# Nanobody design against a Trichonephila DEK C-terminal domain-containing protein

Target, the DEK C-terminal domain-containing protein from Trichonephila (possibly a single domain of it): MYKNALKEDLIRVVEDLDGTVESTDTIAKLKTKIEKSSTFESDPDFVKTLIQNCIDERVSRNEREATLEKQKVELA

Starting nanobody, numbered sequentially along the chain: QVQLVESGGGLAQAGGSLRLSCAASGRTSSIRIMAWFRQPPGKEREFVAAGLWSRSTTYYADSVKGRFTISRDNAKNTVYLQMNSLKPEDTAVYYCAAGSRLSSPTRGTYDYWGQGTQVTVSS

Computed backbone of the complex, before any changes:
């Protein structure tokens, strides 16, 4: 379920599930918050999709930012 | 106080396509998730697809994956269901739903429901 997830992905998932994120939360704590949510209890496959989408959105954003930074360096 | 109005239903041939629309009005700022459900003749209402209002997250029932696509136009407060490769078993009344929470996205715990639109797919 969490393959390739970073802490920032788990934070977004907890927030989407209406959970509270604290600055001291570890990855393990964030996983526990996700797995104790009512959404996970009723719709675990939805939560798996939500996690994967957060990962995919981050990867796409990073690829776009890297392309723009390469273009900026080439123009300098 | 959100009103949902579906449109775009009708008759299609097997293998054909239809696009359903669901226009939301009223206090739409509270919407977090929108979904499509359907009720086949003589059967219970079942989940079809859901999308988060402010995220690109979408989720589909296994029976429609690869054939149906949910999308949204937030400027128009409208959600679409593009239905391709239609089958007779897709015949149902299709309902739009909207919710302010994600507590049970596939189980129909939505705050607001539309009136439904009939989709009939003939062989």
């Amino acid at each position: 379920m969490y393959k390739n997830a970073l802490k920032e992905d788990l934070i977004r998932v907890v927030e989407d599930l209406d959970g509270t994120v604290e600055s001291t939360d570890t990855i393990a704590k964030l996983k526990t918050k996700i797995e104790k949510s009512s959404t996970f209890e009723s719709d675990p496959d939805f939560v798996k999709t939500l996690i994967q989408n957060c990962i995919d959105e981050r990867v796409s954003r990073n690829e776009r930012e890297a392309t723009l930074e390469k273009q900026k360096v080439e123009l300098a | 106080q959100v009103q949902l109005v579906e449109s775009g239903g009708g008759l299609a041939q097997a293998g054909g396509s239809l696009r359903l629309s669901c226009a939301a009005s009223g206090r739409t700022s509270s919407i977090r998730i929108m979904a499509w459900f359907r009720q086949p003749p003589g059967k219970e209402r079942e989940f079809v697809a859901a999308g988060l209002w402010s995220r690109s997250t979408t989720y589909y029932a296994d029976s429609v994956k690869g054939r149906f696509t949910i999308s949204r136009d937030n400027a128009k407060n409208t959600v679409y269901l593009q239905m391709n490769s239609l089958k007779p078993e897709d015949t149902a009344v299709y309902y739009c739903a909207a919710g302010s929470r994600l507590s049970s996205p596939t189980r129909g715990t939505y705050d607001y429901w539309g009136q439904g639109t009939q989709v009939t797919v003939s062989s």

All structures and effects described here come from comparing computed models of the complex, and none has been measured.

## CDR1, CDR2 and the target's Asp16 and Asp18

The first mutant combines R55W, T58N, Y59I and T106S. In the starting design, which is the initial baseline, CDR2 Arg55 forms a salt bridge with target Asp16 and lies near the like charge of target Arg12. Binder Thr58 grazes target Thr49, binder Tyr59 rests on target Asp45, Phe46 and Thr49, and CDR3 Thr106 hydrogen-bonds to target Asp43.

Against the baseline, predicted binding is much weaker. The mutant has no reliable placement on the target. Polar contacts in both loops are at stake, so no single replacement can be blamed.

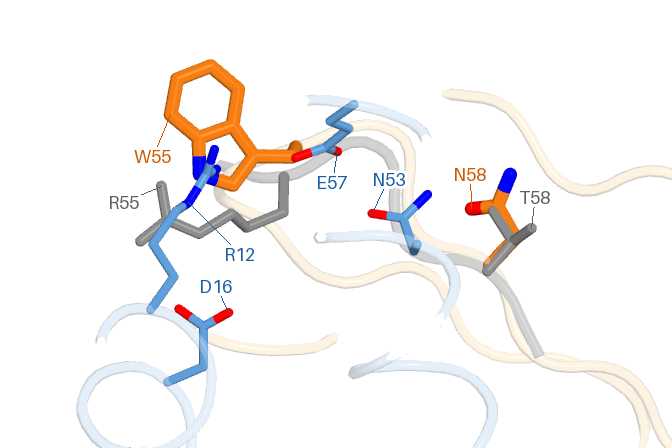
R55W and T58N are laid onto the earlier pose near target Arg12, Asp16, Asn53 and Glu57, with old side chains gray, new ones orange and target residues blue. The close-ups each come from a single predicted structure, whose polar contacts are dashed; a bond that most other predictions lack is treated as absent in the text.

R32P replaces a CDR1 arginine that pairs with target Asp18 and hydrogen-bonds to the backbone of target Asp16. The models give this variant a loss in affinity. Proline makes no lasting contact, and the hydrogen bond from binder Ser56 to target Glu57 also goes. Proline has neither the charge nor the reach to serve these acidic residues, which probably explains the loss.

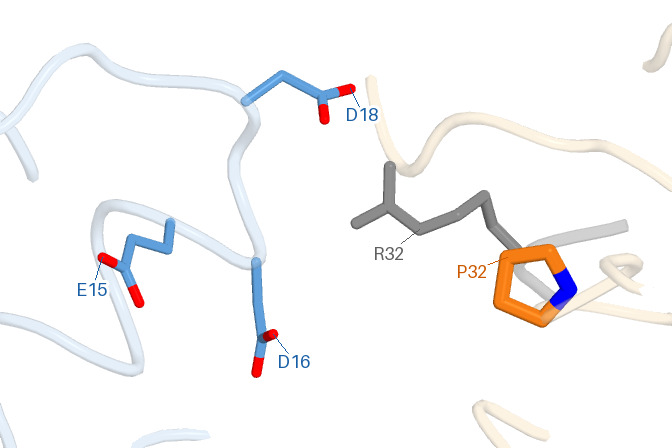
R32P is shown with target Glu15, Asp16 and Asp18.

R55L changes only the binder arginine that lies between target Asp16 and Arg12. Following this replacement, predicted binding is sharply reduced, and no dependable pose emerges. Leucine removes any repulsion from target Arg12 but also gives up the salt bridge to Asp16, and the salt bridge appears to matter more.

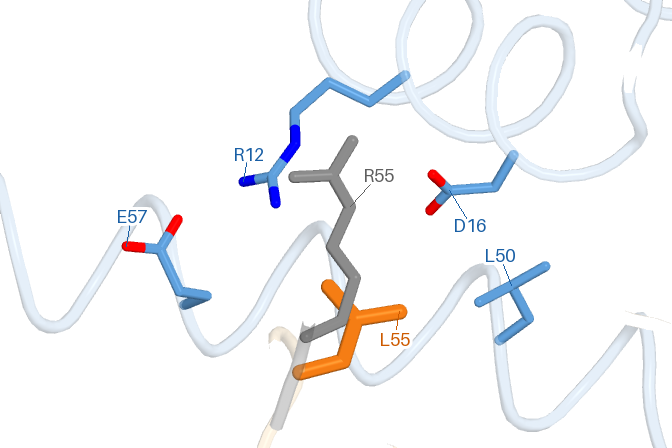
R55L is shown with target Arg12, Asp16, Leu50 and Glu57.

The next mutant carries S54R, T57N, S103L and T109N. Binder Thr57 lies against target Leu50 and Asn53, and the backbone of binder Ser103 hydrogen-bonds to target Ser42. Binder Ser54 and Thr109 have no regular partners.

The modelled grip on the target tightens, and this mutant becomes the baseline. Binder Asn57 hydrogen-bonds to target Asn53 and the backbone of target Thr49. Binder Arg54 only brushes target Arg12, binder Leu103 lightly meets target Ser38, Thr39 and Phe46, and binder Asn109 stays clear. Nearby, binder Leu52 reaches target Phe46, binder Tyr59 gains a hydrogen bond to target Thr49, and binder Ser104 switches from target Ser42 to Asp43. The Asn57 amide, able to both donate and accept hydrogen bonds, is a plausible contributor, but this mutant cannot separate the replacements.

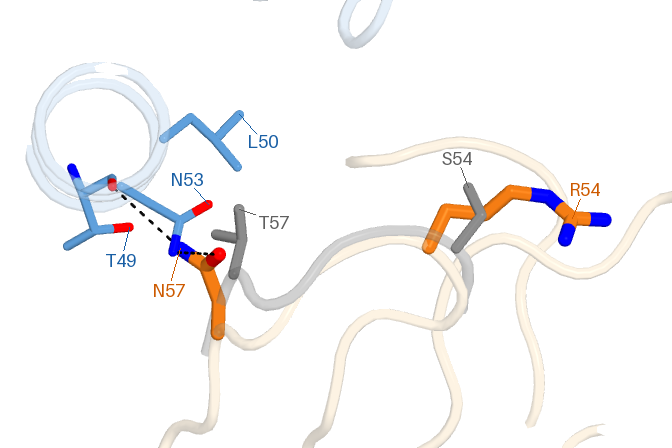
T57N and S54R are shown with target Thr49, Leu50 and Asn53.

R55Y puts an aromatic ring in place of the binder arginine, which now rests against target Arg12 while still pairing with Asp16. Relative to the baseline, it greatly weakens the predicted association.

The tyrosine does find partners, lying against target Arg12, Asp16, Leu50 and Cys54 and hydrogen-bonding to Asp16. However, binder Arg32 leaves target Asp18 to join binder Arg54 at Asp16, and binder Asn57 loses its bond to the target backbone. The added packing apparently cannot repay the lost charge and the rearranged polar contacts.

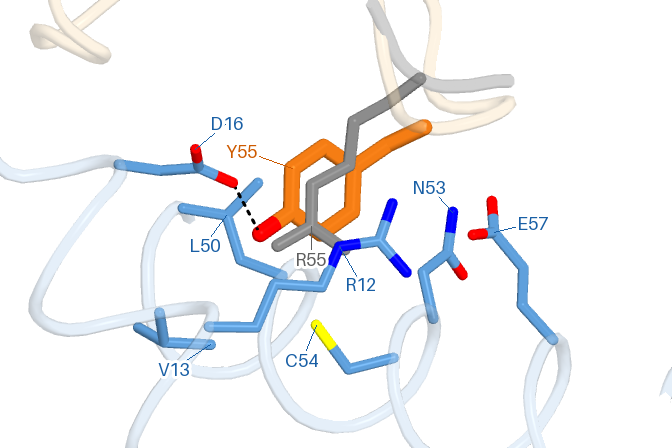
R55Y is shown with target Arg12, Asp16, Leu50 and Cys54.

## Around the target's Phe46 and Asp18

R32I, L52F, Y59F and L102I are made together. Binder Arg32 holds target Asp18 and the Asp16 backbone, while binder Leu52, Tyr59 and Leu102 all meet target Phe46. Tyr59 also hydrogen-bonds to target Thr49, and Leu102 touches target Asp16 and bonds through its backbone to target Thr39.

The prediction is a far worse binder, with no settled pose. The mutant drops a charge and reshapes much of the packing around target Phe46, and either could be responsible.

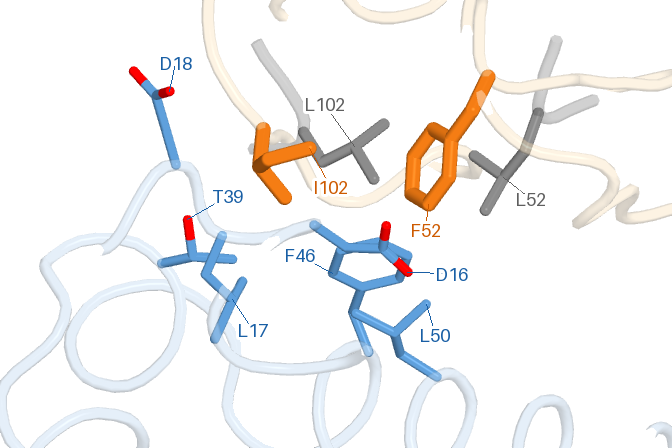
L102I and L52F are shown with target Asp16, Leu17, Thr39, Phe46 and Leu50.

R101D reverses the charge of a CDR3 arginine that forms a salt bridge with target Asp18. Compared with the baseline, computed binding is much weaker. The aspartate keeps no contact with the target, and binder Asn57 loses its bond to the backbone of target Thr49. The likely cause is that an attraction has become a repulsion beside an acidic patch.

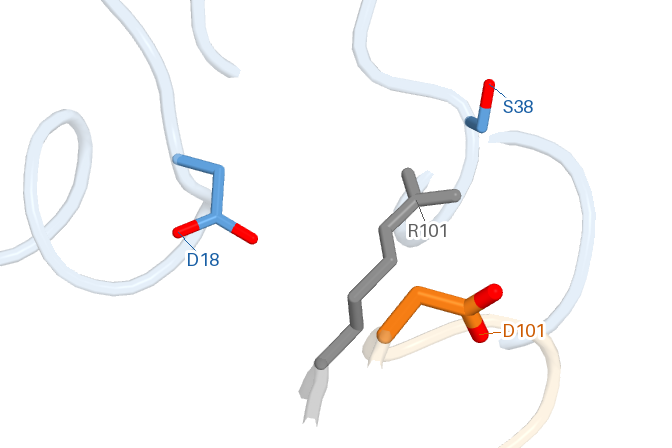
R101D is shown with target Asp18 and Ser38.

Y59F and P105N alter binder residues that both lie on target Phe46, with Tyr59 also touching and hydrogen-bonding to target Thr49. This variant shows a large predicted loss in affinity and cannot be placed with confidence. Asparagine would offer the aromatic ring a poorer surface than proline and could loosen CDR3, but its effect cannot be separated from that of the missing hydroxyl.

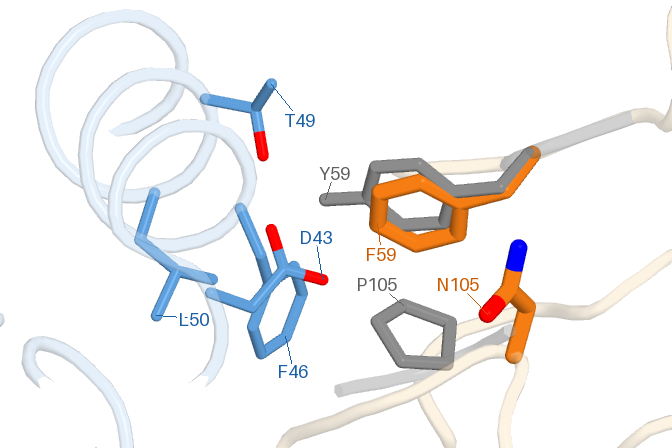
Y59F and P105N are laid onto the earlier pose near target Asp43, Phe46, Thr49 and Leu50.

L103G removes a CDR3 side chain that only skims target Ser38, Thr39 and Phe46. After this replacement, binding is expected to be greatly reduced, and the models give no trustworthy pose. Such light contacts do not explain the effect, especially as the starting design docks with serine here. Glycine may make the loop too flexible to present its neighbours properly.

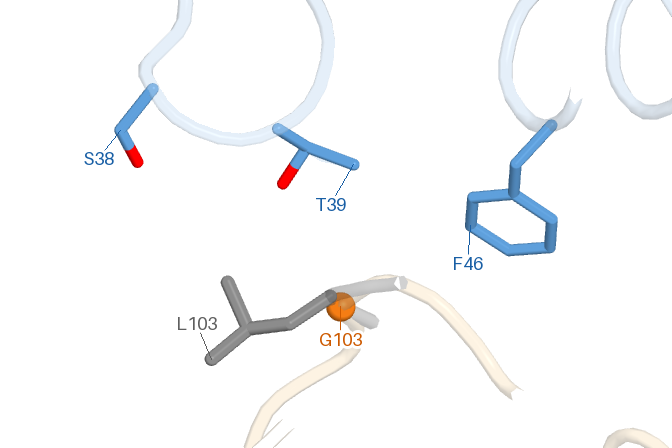
L103G is shown with target Ser38, Thr39 and Phe46.

Another mutant joins R32K, S56G, S104I and N109S. Binder Arg32 engages target Asp18 and the Asp16 backbone, binder Ser56 hydrogen-bonds to target Asn53, and binder Ser104 to target Asp43. Binder Asn109 has no stable contact.

The predicted grip loosens greatly, leaving no well-defined complex. Lysine keeps the charge at position 32, but both serine hydroxyls go, and isoleucine would put a nonpolar group against a target carboxylate. Any of these changes could contribute.

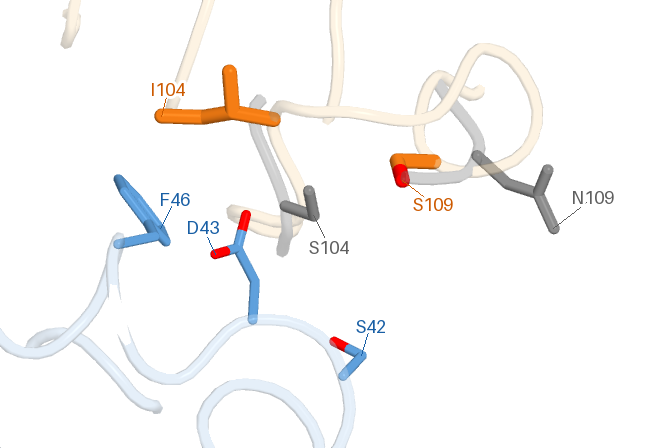
S104I and N109S are laid onto the earlier pose near target Ser42, Asp43 and Phe46.

R32L and R55T replace the binder arginines that pair with target Asp18 and Asp16, respectively. Together they strongly weaken the modelled association relative to the baseline, and no reliable pose remains. This fits the losses seen when each arginine is replaced alone, and suggests that this acidic stretch calls for positive partners.

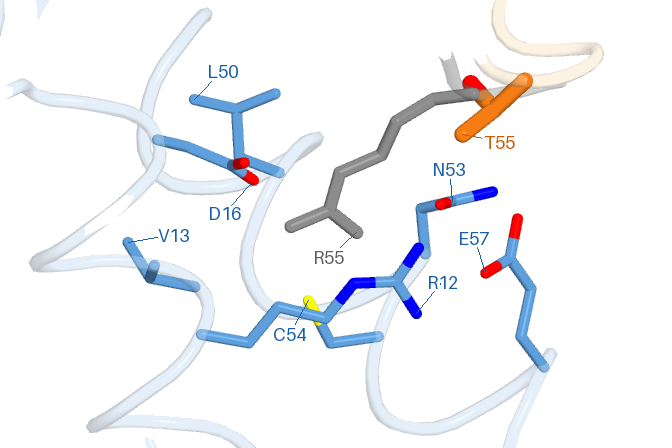
R55T is laid onto the earlier pose near target Arg12, Asp16, Leu50 and Glu57.

## CDR2 along the target's Phe46 to Asn53 helix

Y59M comes with Y110V. Binder Tyr59 lies on target Phe46 and Thr49 and hydrogen-bonds to the latter, whereas CDR3 Tyr110 makes no persistent contact. The prediction is a better binder, and both replacements enter the baseline.

Binder Met59 keeps the contact with target Phe46, Val110 stays off the target, and the pose shifts. Binder Leu52 moves from target Phe46 to Asp16 and Leu50. Binder Arg55 leaves target Arg12 and bonds to the backbone of target Glu15, while binder Arg32 gives up its bond to the Asp16 backbone. A flexible methionine may allow this reseating, though an indirect effect of Y110V is also possible. The tyrosine hydroxyl at position 59 is evidently dispensable in this pose.

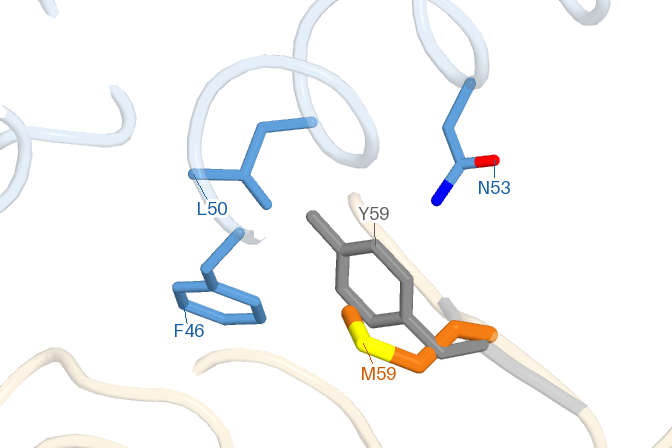
Y59M is shown with target Phe46, Leu50 and Asn53, with the old binder laid onto the new pose.

R55G removes a binder side chain that now lies along target Glu15 and Asp16, bonds to the Glu15 backbone and pairs with target Asp18. Against the baseline, the mutant is predicted to be much weaker. Glycine holds no contact, and the pose moves again. As with leucine and tyrosine, losing the long, positive side chain is the likely cause, even though its salt-bridge partner has changed.

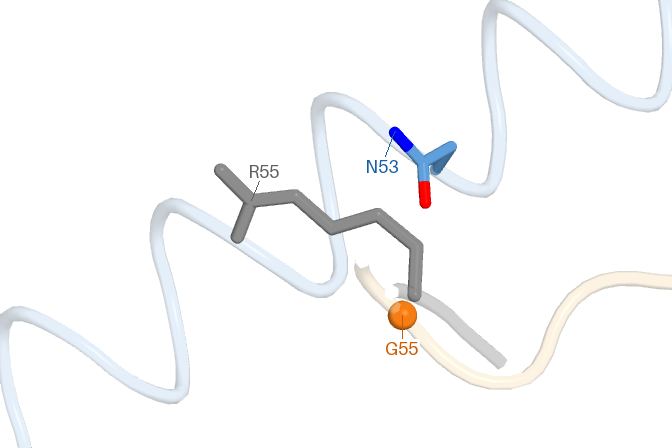
R55G is shown with target Asn53, with the old binder laid onto the new pose.

N57L replaces a binder asparagine that now hydrogen-bonds to target Asp16, Asn53 and the backbone of Leu50, and also rests on Leu50. The computed result is a large loss in affinity. Leucine only leans on target Asn53. Binder Leu52 loses its hold on target Asp16 and Leu50, although binder Arg55 gains a salt bridge to Asp16. Leucine is similar to asparagine in shape, so the amide's hydrogen bonds are probably what this site needs.

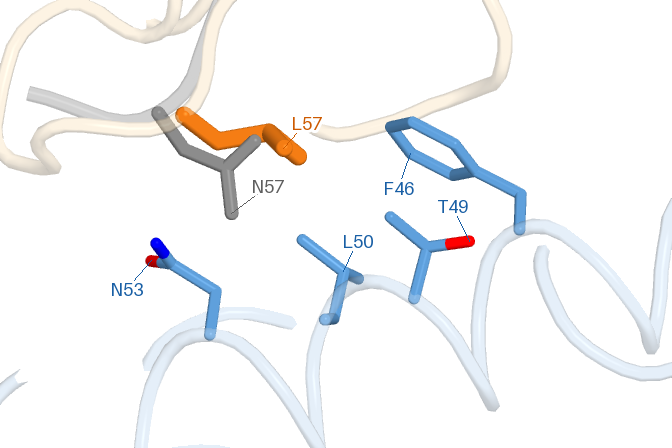
N57L is shown with target Phe46, Thr49, Leu50 and Asn53, with the old binder laid onto the new pose.

## CDR3, CDR2 and the target's Leu17, Asp43 and Leu50

L102F and R107T both change CDR3. Binder Leu102 sits against target Leu17 and bonds through its backbone to target Thr39, and binder Arg107 forms a salt bridge with target Asp43. Following the pair, predicted binding is much reduced, with no credible pose. The phenyl ring may be too bulky for the space beside target Leu17, but neither replacement is tested alone.

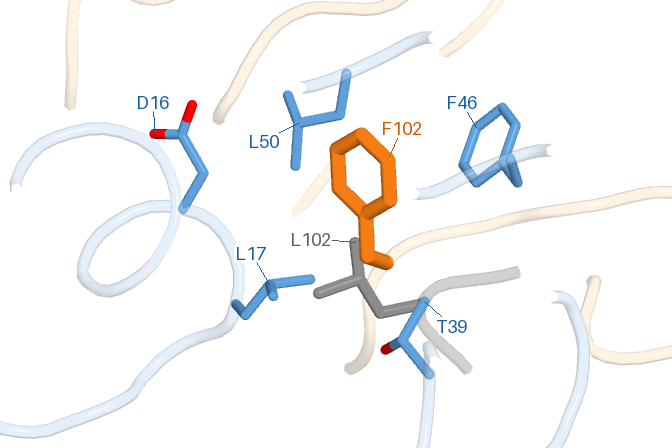
L102F is shown with target Asp16, Leu17, Thr39, Phe46 and Leu50.

L52R puts a charge where the binder's leucine nestles against target Asp16 and Leu50. The modelled grip loosens severely, and the binder finds no consistent position. Although target Asp16 is close, a long, charged side chain probably fits poorly in this partly nonpolar spot. Positive charge does not suit every position facing the acidic patch.

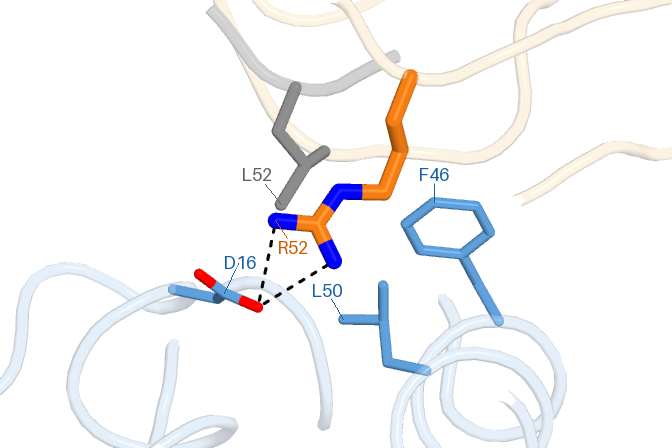
L52R is shown with target Asp16, Phe46 and Leu50.

R107E reverses the charge of the binder arginine paired with target Asp43. Relative to the baseline, it strengthens the predicted association and is carried forward. The glutamate has no sustained contact with the target, but binder Ser104 gains a hydrogen bond to Asp43. The arginine may have been competing with the serine for that carboxylate. Since this salt bridge is expendable, L102F becomes the likelier cause of the loss seen with R107T.

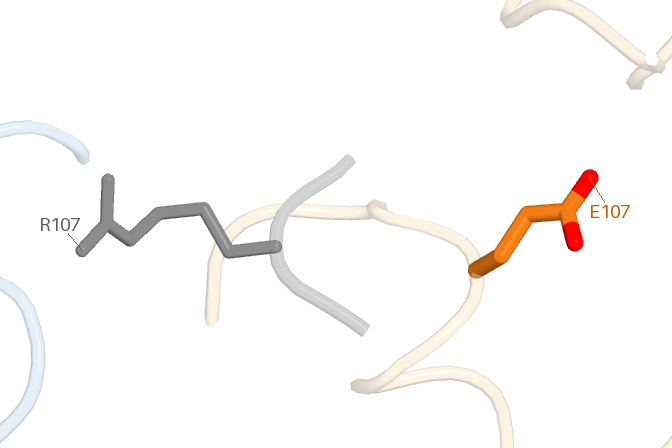
R107E is shown with the old binder laid onto the new pose and no target residue close enough to draw.

R54N is combined with L103F. Binder Arg54 now forms a salt bridge with target Asp18, and binder Leu103 makes glancing contact with target Ser42, Asp43 and Phe46. The models point to a far worse binder that lacks a convincing pose. The lost charge, the larger ring in CDR3, or both could account for it.

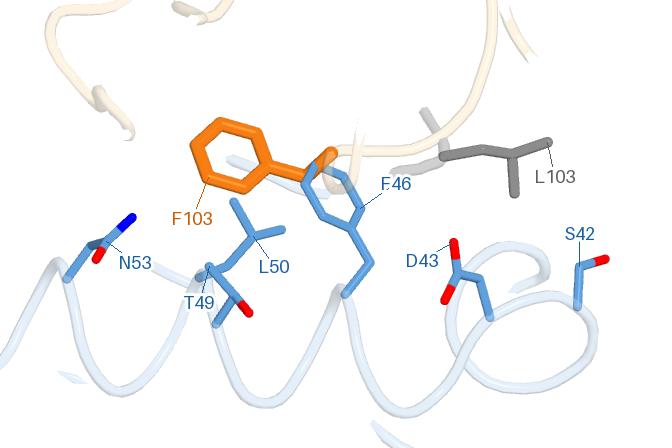
L103F is laid onto the earlier pose near target Ser42, Asp43, Phe46 and Thr49.

N57T restores the starting residue in place of the binder asparagine that bonds to target Asp16, Asn53 and the Leu50 backbone. Compared with the baseline, predicted binding is weaker. Threonine hydrogen-bonds to target Arg12 and Asp16, but no longer to Asn53 or Leu50. Binder Ile33 also loses its contact with target Phe46, and binder Arg55 its packing against target Asp16. The loss is smaller than with leucine, suggesting that a hydroxyl can do part of the amide's job.

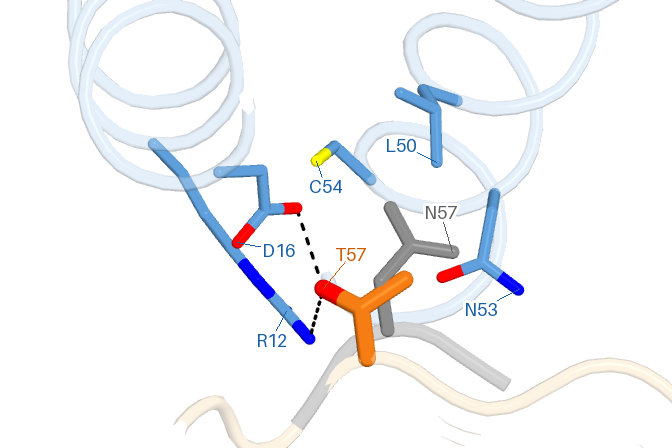
N57T is shown with target Arg12, Asp16, Leu50 and Asn53.

## The resulting design and what the target wants

The best design carries S54R, T57N, Y59M, S103L, R107E, T109N and Y110V. It is predicted to bind far better than the starting nanobody, and its interface is modelled with confidence.

Its sequence is: QVQLVESGGGLAQAGGSLRLSCAASGRTSSIRIMAWFRQPPGKEREFVAAGLWRRSNTMYADSVKGRFTISRDNAKNTVYLQMNSLKPEDTAVYYCAAGSRLLSPTEGNVDYWGQGTQVTVSS

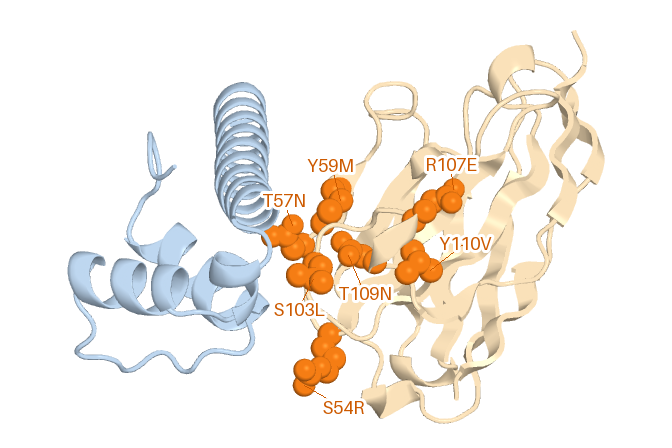
The whole final complex is shown with the target pale blue, the binder pale orange and the side chains that differ from the start as orange spheres.

The predictions favor positive side chains facing the target's Glu15, Asp16 and Asp18. Binder Arg32, Arg54 and Arg55 all pair with Asp18 in the final model. The evidence is strongest for Arg55, where every single replacement brings a large predicted loss. Arg101 is also worth keeping, although it is not among the final contacts and only its charge reversal is tested.

At binder position 57, they favor asparagine, which links target Asp16 to Leu50 and Asn53. Around the target's nonpolar residues, they favor aliphatic side chains of moderate size: binder Ile33, Met59 and Pro105 on Phe46, Leu52 on Leu50, and Leu102 on Leu17. Target Asp43 appears better served by the small, polar Ser104 than by a salt bridge from position 107.

The changes to avoid are neutral or acidic replacements for the arginines facing Asp18, arginine at 52, a nonpolar side chain at 57 and glycine at 103. Phenylalanine at 52, 59, 102 or 103 appears only in mutants with large predicted losses, but always alongside other replacements, so that warning is less certain.